# Designing a minibinder for an anti-sigma factor antagonist

The target is an anti-sigma factor antagonist from an Acidobacteriota bacterium.

Target sequence: MGLQISIRESADVTILDLQGKATIGVDGDLLSVQLKKLVAKGVRKLLLNLEDVTQLDSSGISAVVGTYVSLSRQGGSLKLLCPGGRVHDVLRVIRLADFIPTFENETQALASFRPQGYAAKP

Starting binder, 86 residues: MTAQELYDALEDANLENFFSSQMKFIFFLMENLPEEAEKALDFILKKLSEKKVKKMTDEDFEKFKAEVKEFFKKAMEKYEAEQAAQ

Predicted complex (target, then binder):
């Protein structure tokens, strides 16, 4: 069992919770297909939760970068939730975290999609 | 920013700047030649897994830069050929 994907929503933000390995083969294809489906359905604010991802290779990273570009073209946003660990270190080393907004905390990540009061207050 | 400007930034990059410039070019490729972007990521990650960045000597880093620049040079040539065929 390589990659598990769960979908949540918080207001107008779609959250993908990933668990396991997002690597070349069936698991990387699964991630890519799911991300493309969400964008095609009109999702524009997407938070990708990498907290429980144990391995992310070029296939997984390509799916992330491709989705970022696609959403950006459509006026949307892709952001990452990655509190730490090996995956976070990879994102830092290749400087991907400098280009895609990356947060250590879900509350902060969700707040970043809203100018003010989006998630909690009128 | 043009493909040439992105490639030129790689020529002048030191260790701290090179990874940022490399990622900018990856984003450019993802938008324009997505198959080349994935190949570039695969190449880069394989090279980095062979030797951790913090353990690279200056010689290791120069070899890494040269290999990445050559990959991007070929990708830039493909991009420019497609633009000229318009």

The target's site is mostly helical, with a hydrophobic surface that includes Ile61, Val65, Tyr68, Val69, Val93, Ile94, Leu96 and Phe99. Its polar residues include Ser58, Ser62, Arg73 and, in a loop, Arg95. The binder meets it with helices 2 and 3.

Every structure and binding outcome here is computed, and none is measured. Each design is made from, and compared with, the best so far, called the parent.

## Design 1

Problem: What do Glu16Leu, Phe19Asp, Ser20Gly and Met23Leu do in binder helix 2?

Solution: Predicted binding is greatly reduced, and no reliable pose emerges. In the parent, Glu16 and Phe19 contact target Arg95, while Met23 rests on target Ile94, Leu96 and Phe99. Disturbed packing and a helix loosened by glycine are plausible causes.

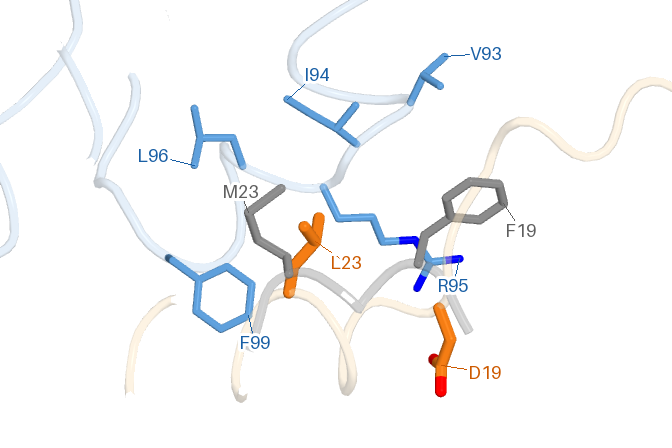
Met23Leu and Phe19Asp near target Ile94, Arg95 and Phe99, with old side chains gray, new ones orange and target residues blue. Dashes in these pictures mark polar contacts in a single prediction; the text follows the consensus of the predictions, so the two can differ.

## Design 2

Problem: How does the binder fare with Phe27Leu, Glu31Ala, Glu38Asp and Asp42Gln?

Solution: It is expected to be a weaker binder. Leu27 keeps target Tyr68 and Phe99 but gives up Val65, Val69, Leu96 and Ile100. Ala31 loses the salt bridge to target Arg73, and Gln42 the hydrogen bond to target Ser58, though Asp38 gains one to target Ser62. Which loss matters is unclear.

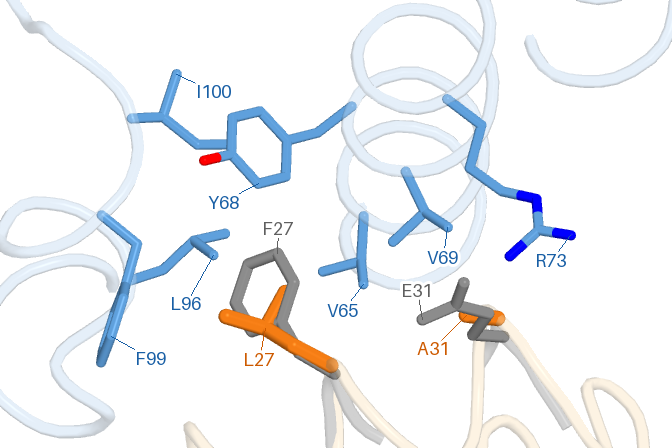
Phe27Leu and Glu31Ala beside target Tyr68, Arg73 and Phe99.

## Design 3

Problem: What follows from Glu16Asp, Ser20Ala, Phe27Ile and Leu45Met?

Solution: Predicted affinity rises, and this becomes the parent. Ala20 now lies against target Arg95, with which Asp16 keeps a backbone hydrogen bond, and Met45 covers target Ser58 and Ile61. Ile27 has the same reduced contacts as Leu27, so the aromatic ring appears dispensable. Alanine may steady the helix, but no single mutation can take the credit.

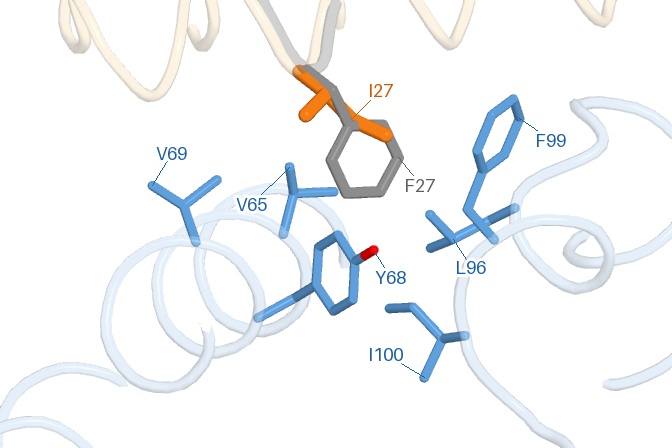
Phe27Ile among target Val65, Tyr68 and Phe99.

## Design 4

Problem: What happens with Asp12Asn, Lys24Ala, Met30Gln and Met76Lys?

Solution: The set is predicted to be very harmful, leaving no trustworthy pose. The parent's Asp12 and Met76 lie off the interface, Lys24 leans on target Phe99, and Met30 covers target Ser62, Val65, Gly66 and Val69. Glutamine's amide may be too polar for that patch.

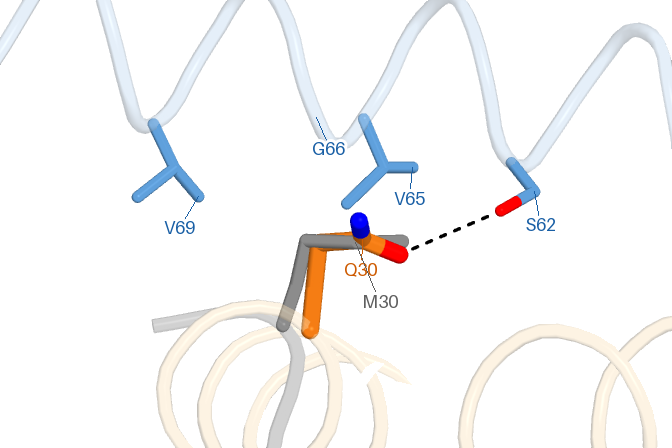
Met30Gln facing target Ser62, Val65, Gly66 and Val69.

## Design 5

Problem: How do Met23Phe, Glu38Asp, Leu41Ile and Leu48Ala affect binding?

Solution: Predicted affinity falls sharply. Phe23 retains target Leu96 and Phe99 but loses Ile94, and binder Asp16 loses its bond to target Arg95. Ile41 and Ala48 still touch the target, so a rigid ring replacing flexible methionine may be unsettling helix 2.

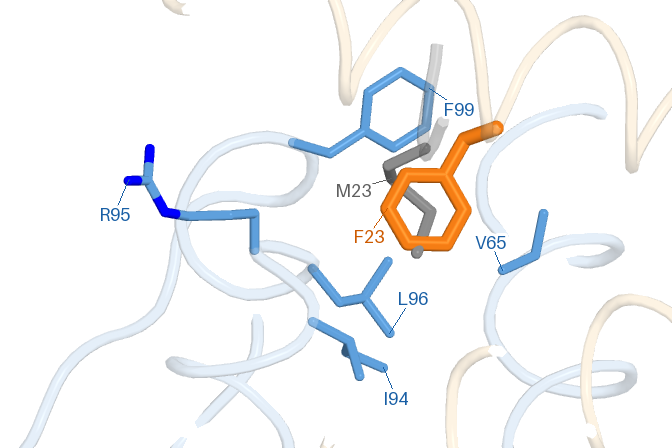
Met23Phe beside target Ile94, Leu96 and Phe99.

## Design 6

Problem: What about Lys24Gly with Met30Gln?

Solution: The pair is predicted to impair binding severely, with no dependable pose. Glycine removes the side chain that meets target Phe99, and glutamine again brings polarity toward target Val65 and Val69. Designs 4 and 6 both alter these two binder positions, so either could be responsible.

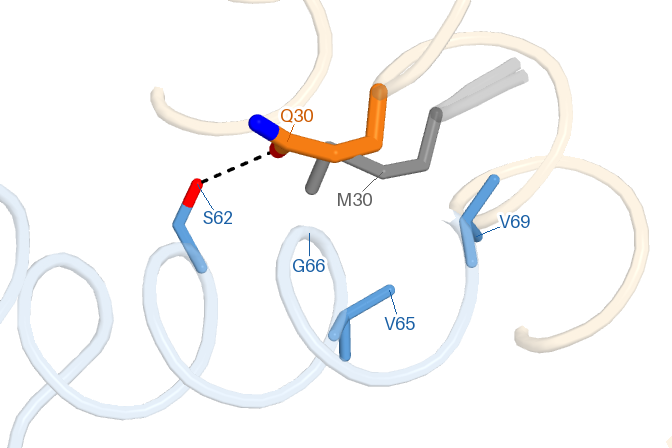
Met30Gln with target Val65, Gly66 and Val69.

## Design 7

Problem: What do Glu38Ser and Leu41Ala do in binder helix 3?

Solution: Predicted binding drops steeply, and the pose becomes uncertain. The parent's Glu38 only grazes target Ser62, whereas Leu41 sits against target Ile61 and Ser62. Alanine is probably too small to fill that space.

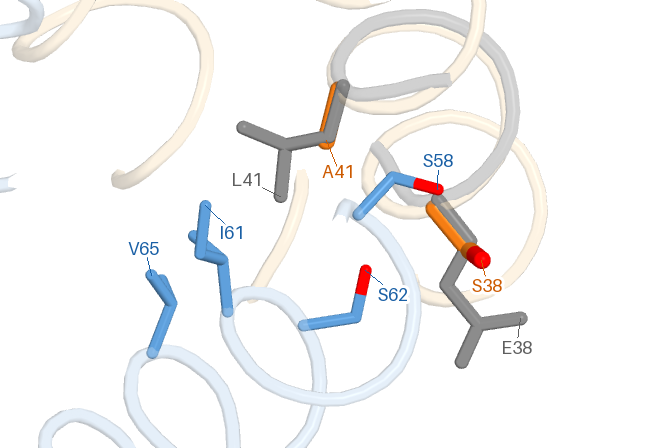
Leu41Ala and Glu38Ser laid onto the parent's pose, near target Ile61 and Ser62.

## Design 8

Problem: How does the binder respond to Asp42Glu and Met45Lys?

Solution: It is expected to bind far more weakly and cannot be placed reliably. In the parent, Asp42 hydrogen-bonds to target Ser58, and Met45 covers target Ser58 and Ile61. Burying lysine's charge there is likely costly.

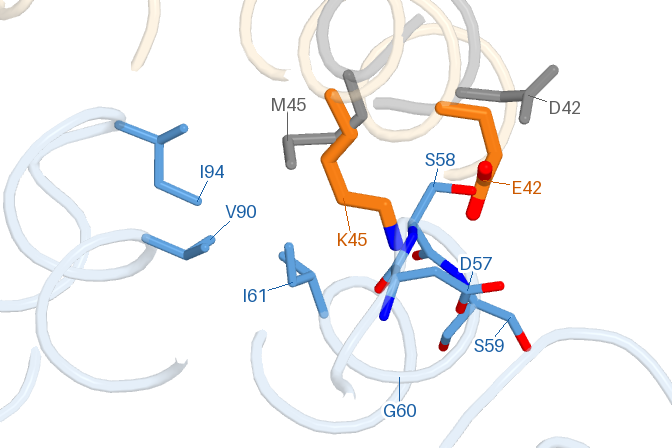
Met45Lys and Asp42Glu laid onto the parent's pose, near target Ser58 and Ile61.

## Design 9

Problem: What results from Phe19Tyr, Ile27Asn, Met30Gln and Leu48Ile?

Solution: Predicted binding is much reduced, without a convincing pose. The parent's Phe19 and Leu48 merely brush the target, so suspicion falls on the two amides, which replace hydrophobic side chains facing target Val65, Tyr68, Val69 and Phe99.

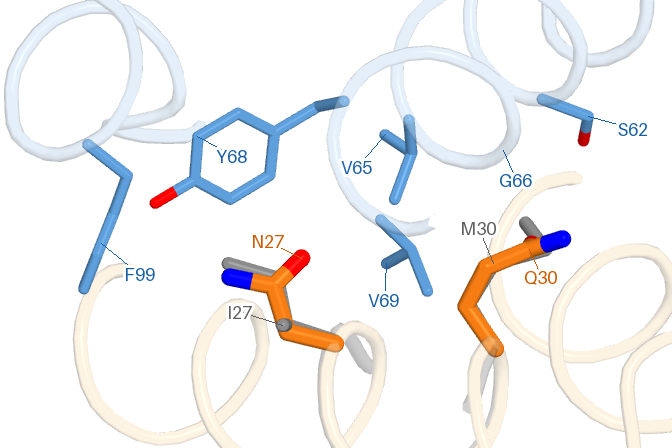
Ile27Asn and Met30Gln laid onto the parent's pose, near target Val65, Tyr68 and Phe99.

## Design 10

Problem: What is the effect of Glu31Met with Ile44Arg?

Solution: The pair is predicted to be strongly harmful, and no pose is credible. The parent's Glu31 touches target Val69 and has a backbone hydrogen bond with target Arg73. Binder Ile44 has no lasting target contact, so arginine there might disturb the binder's own fold.

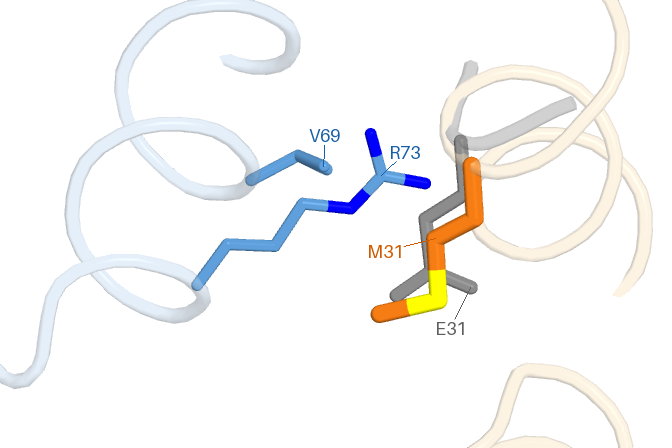
Glu31Met beside target Val69 and Arg73.

## Design 11

Problem: How do Phe19Tyr and Glu38Asp fare?

Solution: Predicted binding is essentially unchanged, and the parent stays. Tyr19 settles against target Arg95 and Asp38 hydrogen-bonds to target Ser62, where the old residues make only glancing contact. These additions seem to be worth little.

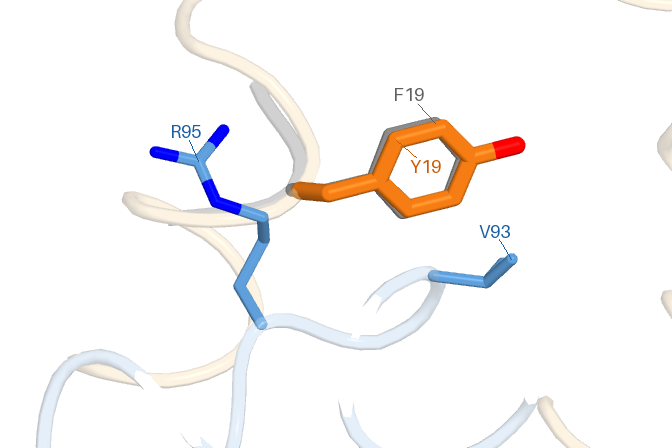
Phe19Tyr near target Val93 and Arg95.

## Design 12

Problem: What comes of Glu31Ala and Asp42Gly?

Solution: They are predicted to be harmless, but are not carried forward. Ala31 leaves target Val69 yet keeps the backbone hydrogen bond with target Arg73, while Gly42 loses the bond to target Ser58. Neither acidic side chain appears essential.

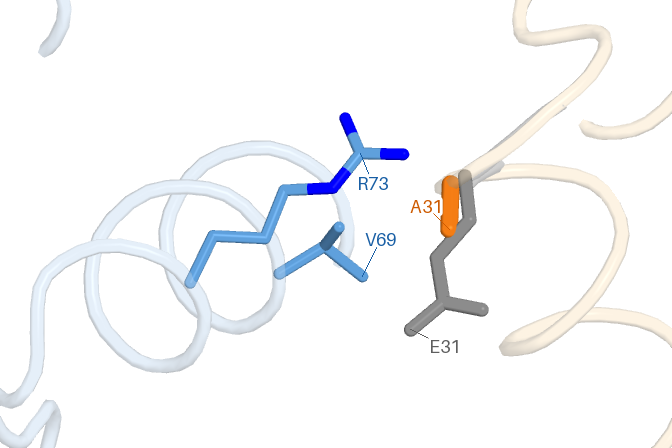
Glu31Ala next to target Val69 and Arg73.

## Design 13

Problem: What do Leu15Pro in binder helix 2 and Val68Ser in helix 4 do?

Solution: They are predicted to improve binding, giving a new parent. Neither position contacts the target steadily, before or after. Elsewhere, binder Glu31 regains its salt bridge with target Arg73, Met45 reaches target Val90, and Leu48 meets target Val93. The helices may shift subtly, but the contacts do not reveal how.

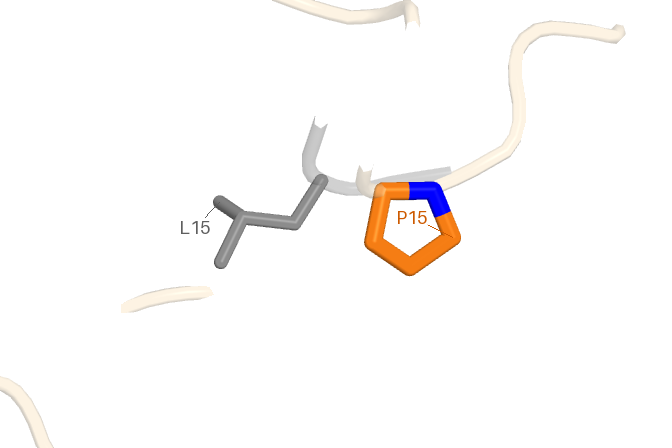
Leu15Pro, with no target residue near enough to draw.

## Design 14

Problem: How does binding change with Met23Asn and Met45Phe?

Solution: Predicted affinity falls. Asn23 hydrogen-bonds to the backbone of target Arg95 but abandons target Ile94 and Leu96, and binder Asp16, Ala20 and Lys24 lose contacts too. Phe45 adds target Leu56 and Asp57. The losses along helix 2 plausibly outweigh those gains.

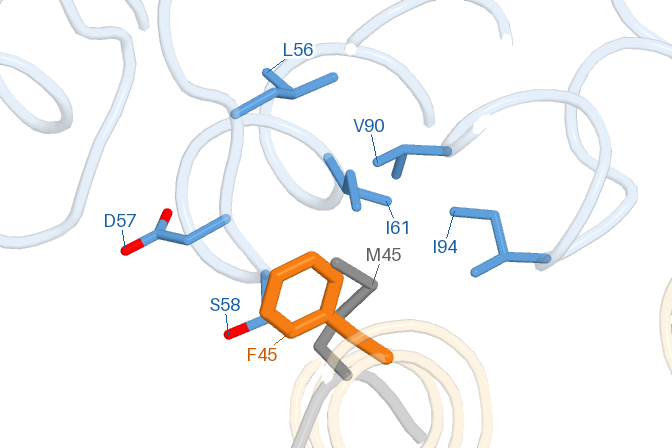
Met45Phe among target Leu56, Asp57, Ile61 and Val90.

## Design 15

Problem: What about Glu31Tyr with Glu38Asn?

Solution: A much weaker binder is expected, with no secure pose. Tyrosine cannot keep the salt bridge to target Arg73, and the parent's Glu38 hardly meets target Ser62. Since Ala31 is tolerated in Design 12, bulk may matter more than lost charge.

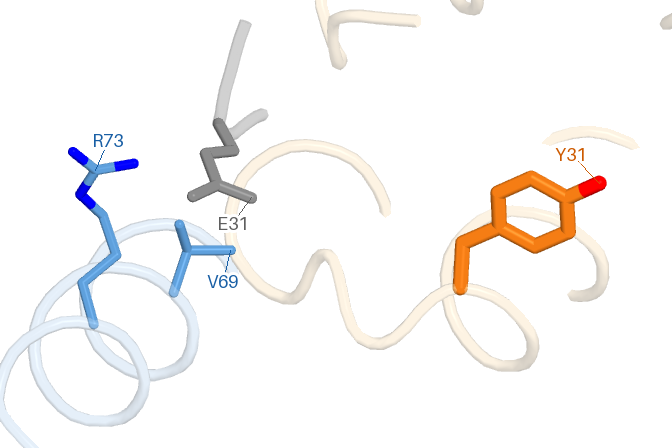
Glu31Tyr laid onto the parent's pose, near target Val69 and Arg73.

## Design 16

Problem: What follows from Phe19Leu, Glu38Gln, Leu41Lys and Met45His?

Solution: Predicted binding is far poorer, and the pose changes. Lys41 and His45 leave target Ile61 for the region around target Ile94 and Arg95, while Leu19 moves from target Arg95 to Val65 and Val69. Helix 3 has probably become too polar for its former seat.

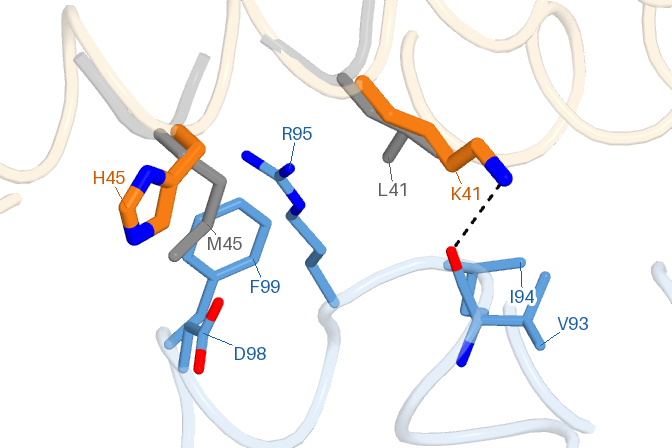
Met45His and Leu41Lys near target Ile94, Arg95 and Phe99, with the parent laid onto the variant's pose.

## Design 17

Problem: How do Ala20Thr and Met30Phe perform?

Solution: Predicted affinity falls a long way. Phe30 keeps target Ser62, Val65 and Gly66 but loses Val69, and Thr20 trades target Arg95 for Phe99. The bonds to target Arg95 and Arg73 also vanish, suggesting that the larger side chains displace helix 2.

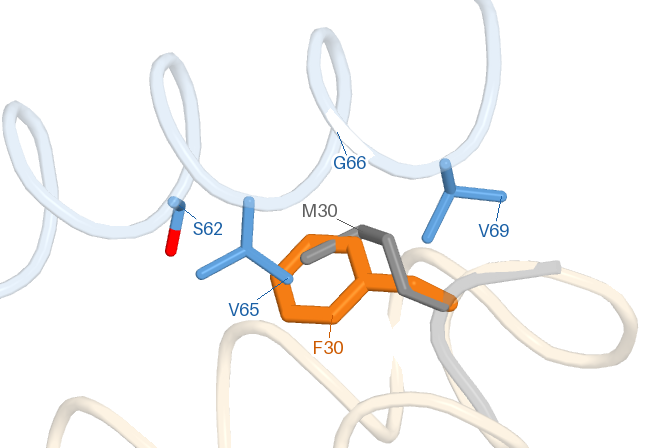
Met30Phe facing target Ser62, Val65, Gly66 and Val69.

## Design 18

Problem: What happens with Met30Leu and Asp42Leu?

Solution: They are predicted to impair binding greatly, leaving the pose unresolved. Leu42 cannot make aspartate's hydrogen bond to target Ser58, but Design 12 tolerates that loss. Branched leucine may fit over target Gly66 less well than slender methionine, though its effect is not isolated.

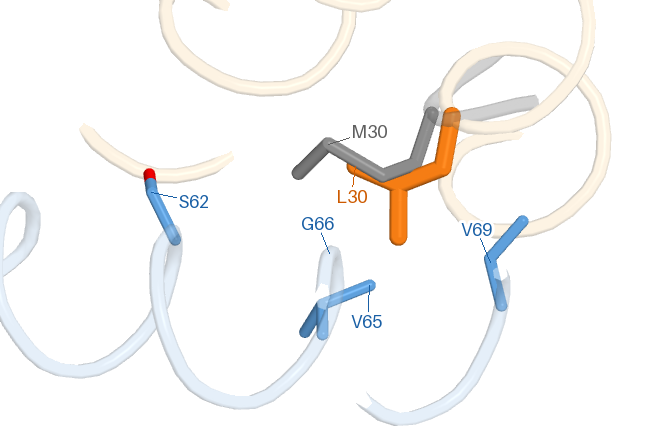
Met30Leu laid onto the parent's pose, near target Val65, Gly66 and Val69.

## What this target wants

The best is Design 13, predicted to bind far better than the start. It carries Leu15Pro, Glu16Asp, Ser20Ala, Phe27Ile, Leu45Met and Val68Ser.

Final binder: MTAQELYDALEDANPDNFFASQMKFIIFLMENLPEEAEKALDFIMKKLSEKKVKKMTDEDFEKFKAESKEFFKKAMEKYEAEQAAQ

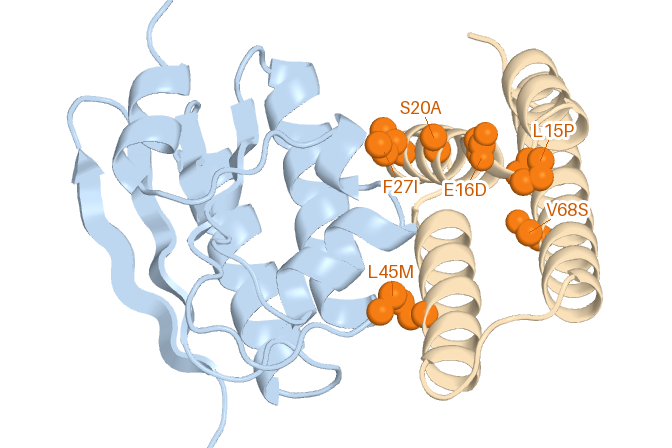
The final complex, with the target pale blue, the binder pale orange and side chains that differ from the start as orange spheres.

The predictions favor a hydrophobic, largely nonaromatic binder face. On helix 2, Met23 covers target Ile94, Leu96 and Phe99, Ile27 meets target Tyr68 and Phe99, and Met30 lies over target Val65, Gly66 and Val69. On helix 3, Leu41 and Met45 share target Ile61, and Leu48 reaches target Val93.

Around this core, they favor a small binder residue at 20 and a backbone hydrogen bond from 16, both meeting target Arg95. Binder Tyr19, Ala31, Asp38 and Gly42 are tolerated, and mutations away from the interface can help.

They disfavor designs with polar or charged residues at binder positions 23, 27, 30, 41 or 45, rings at 23 or 30, alanine at 41, or large uncharged residues at 31. Even similar hydrophobic replacements for Met23, Met30 and Leu41 warrant caution. Because every design combines mutations, each of these preferences remains an inference.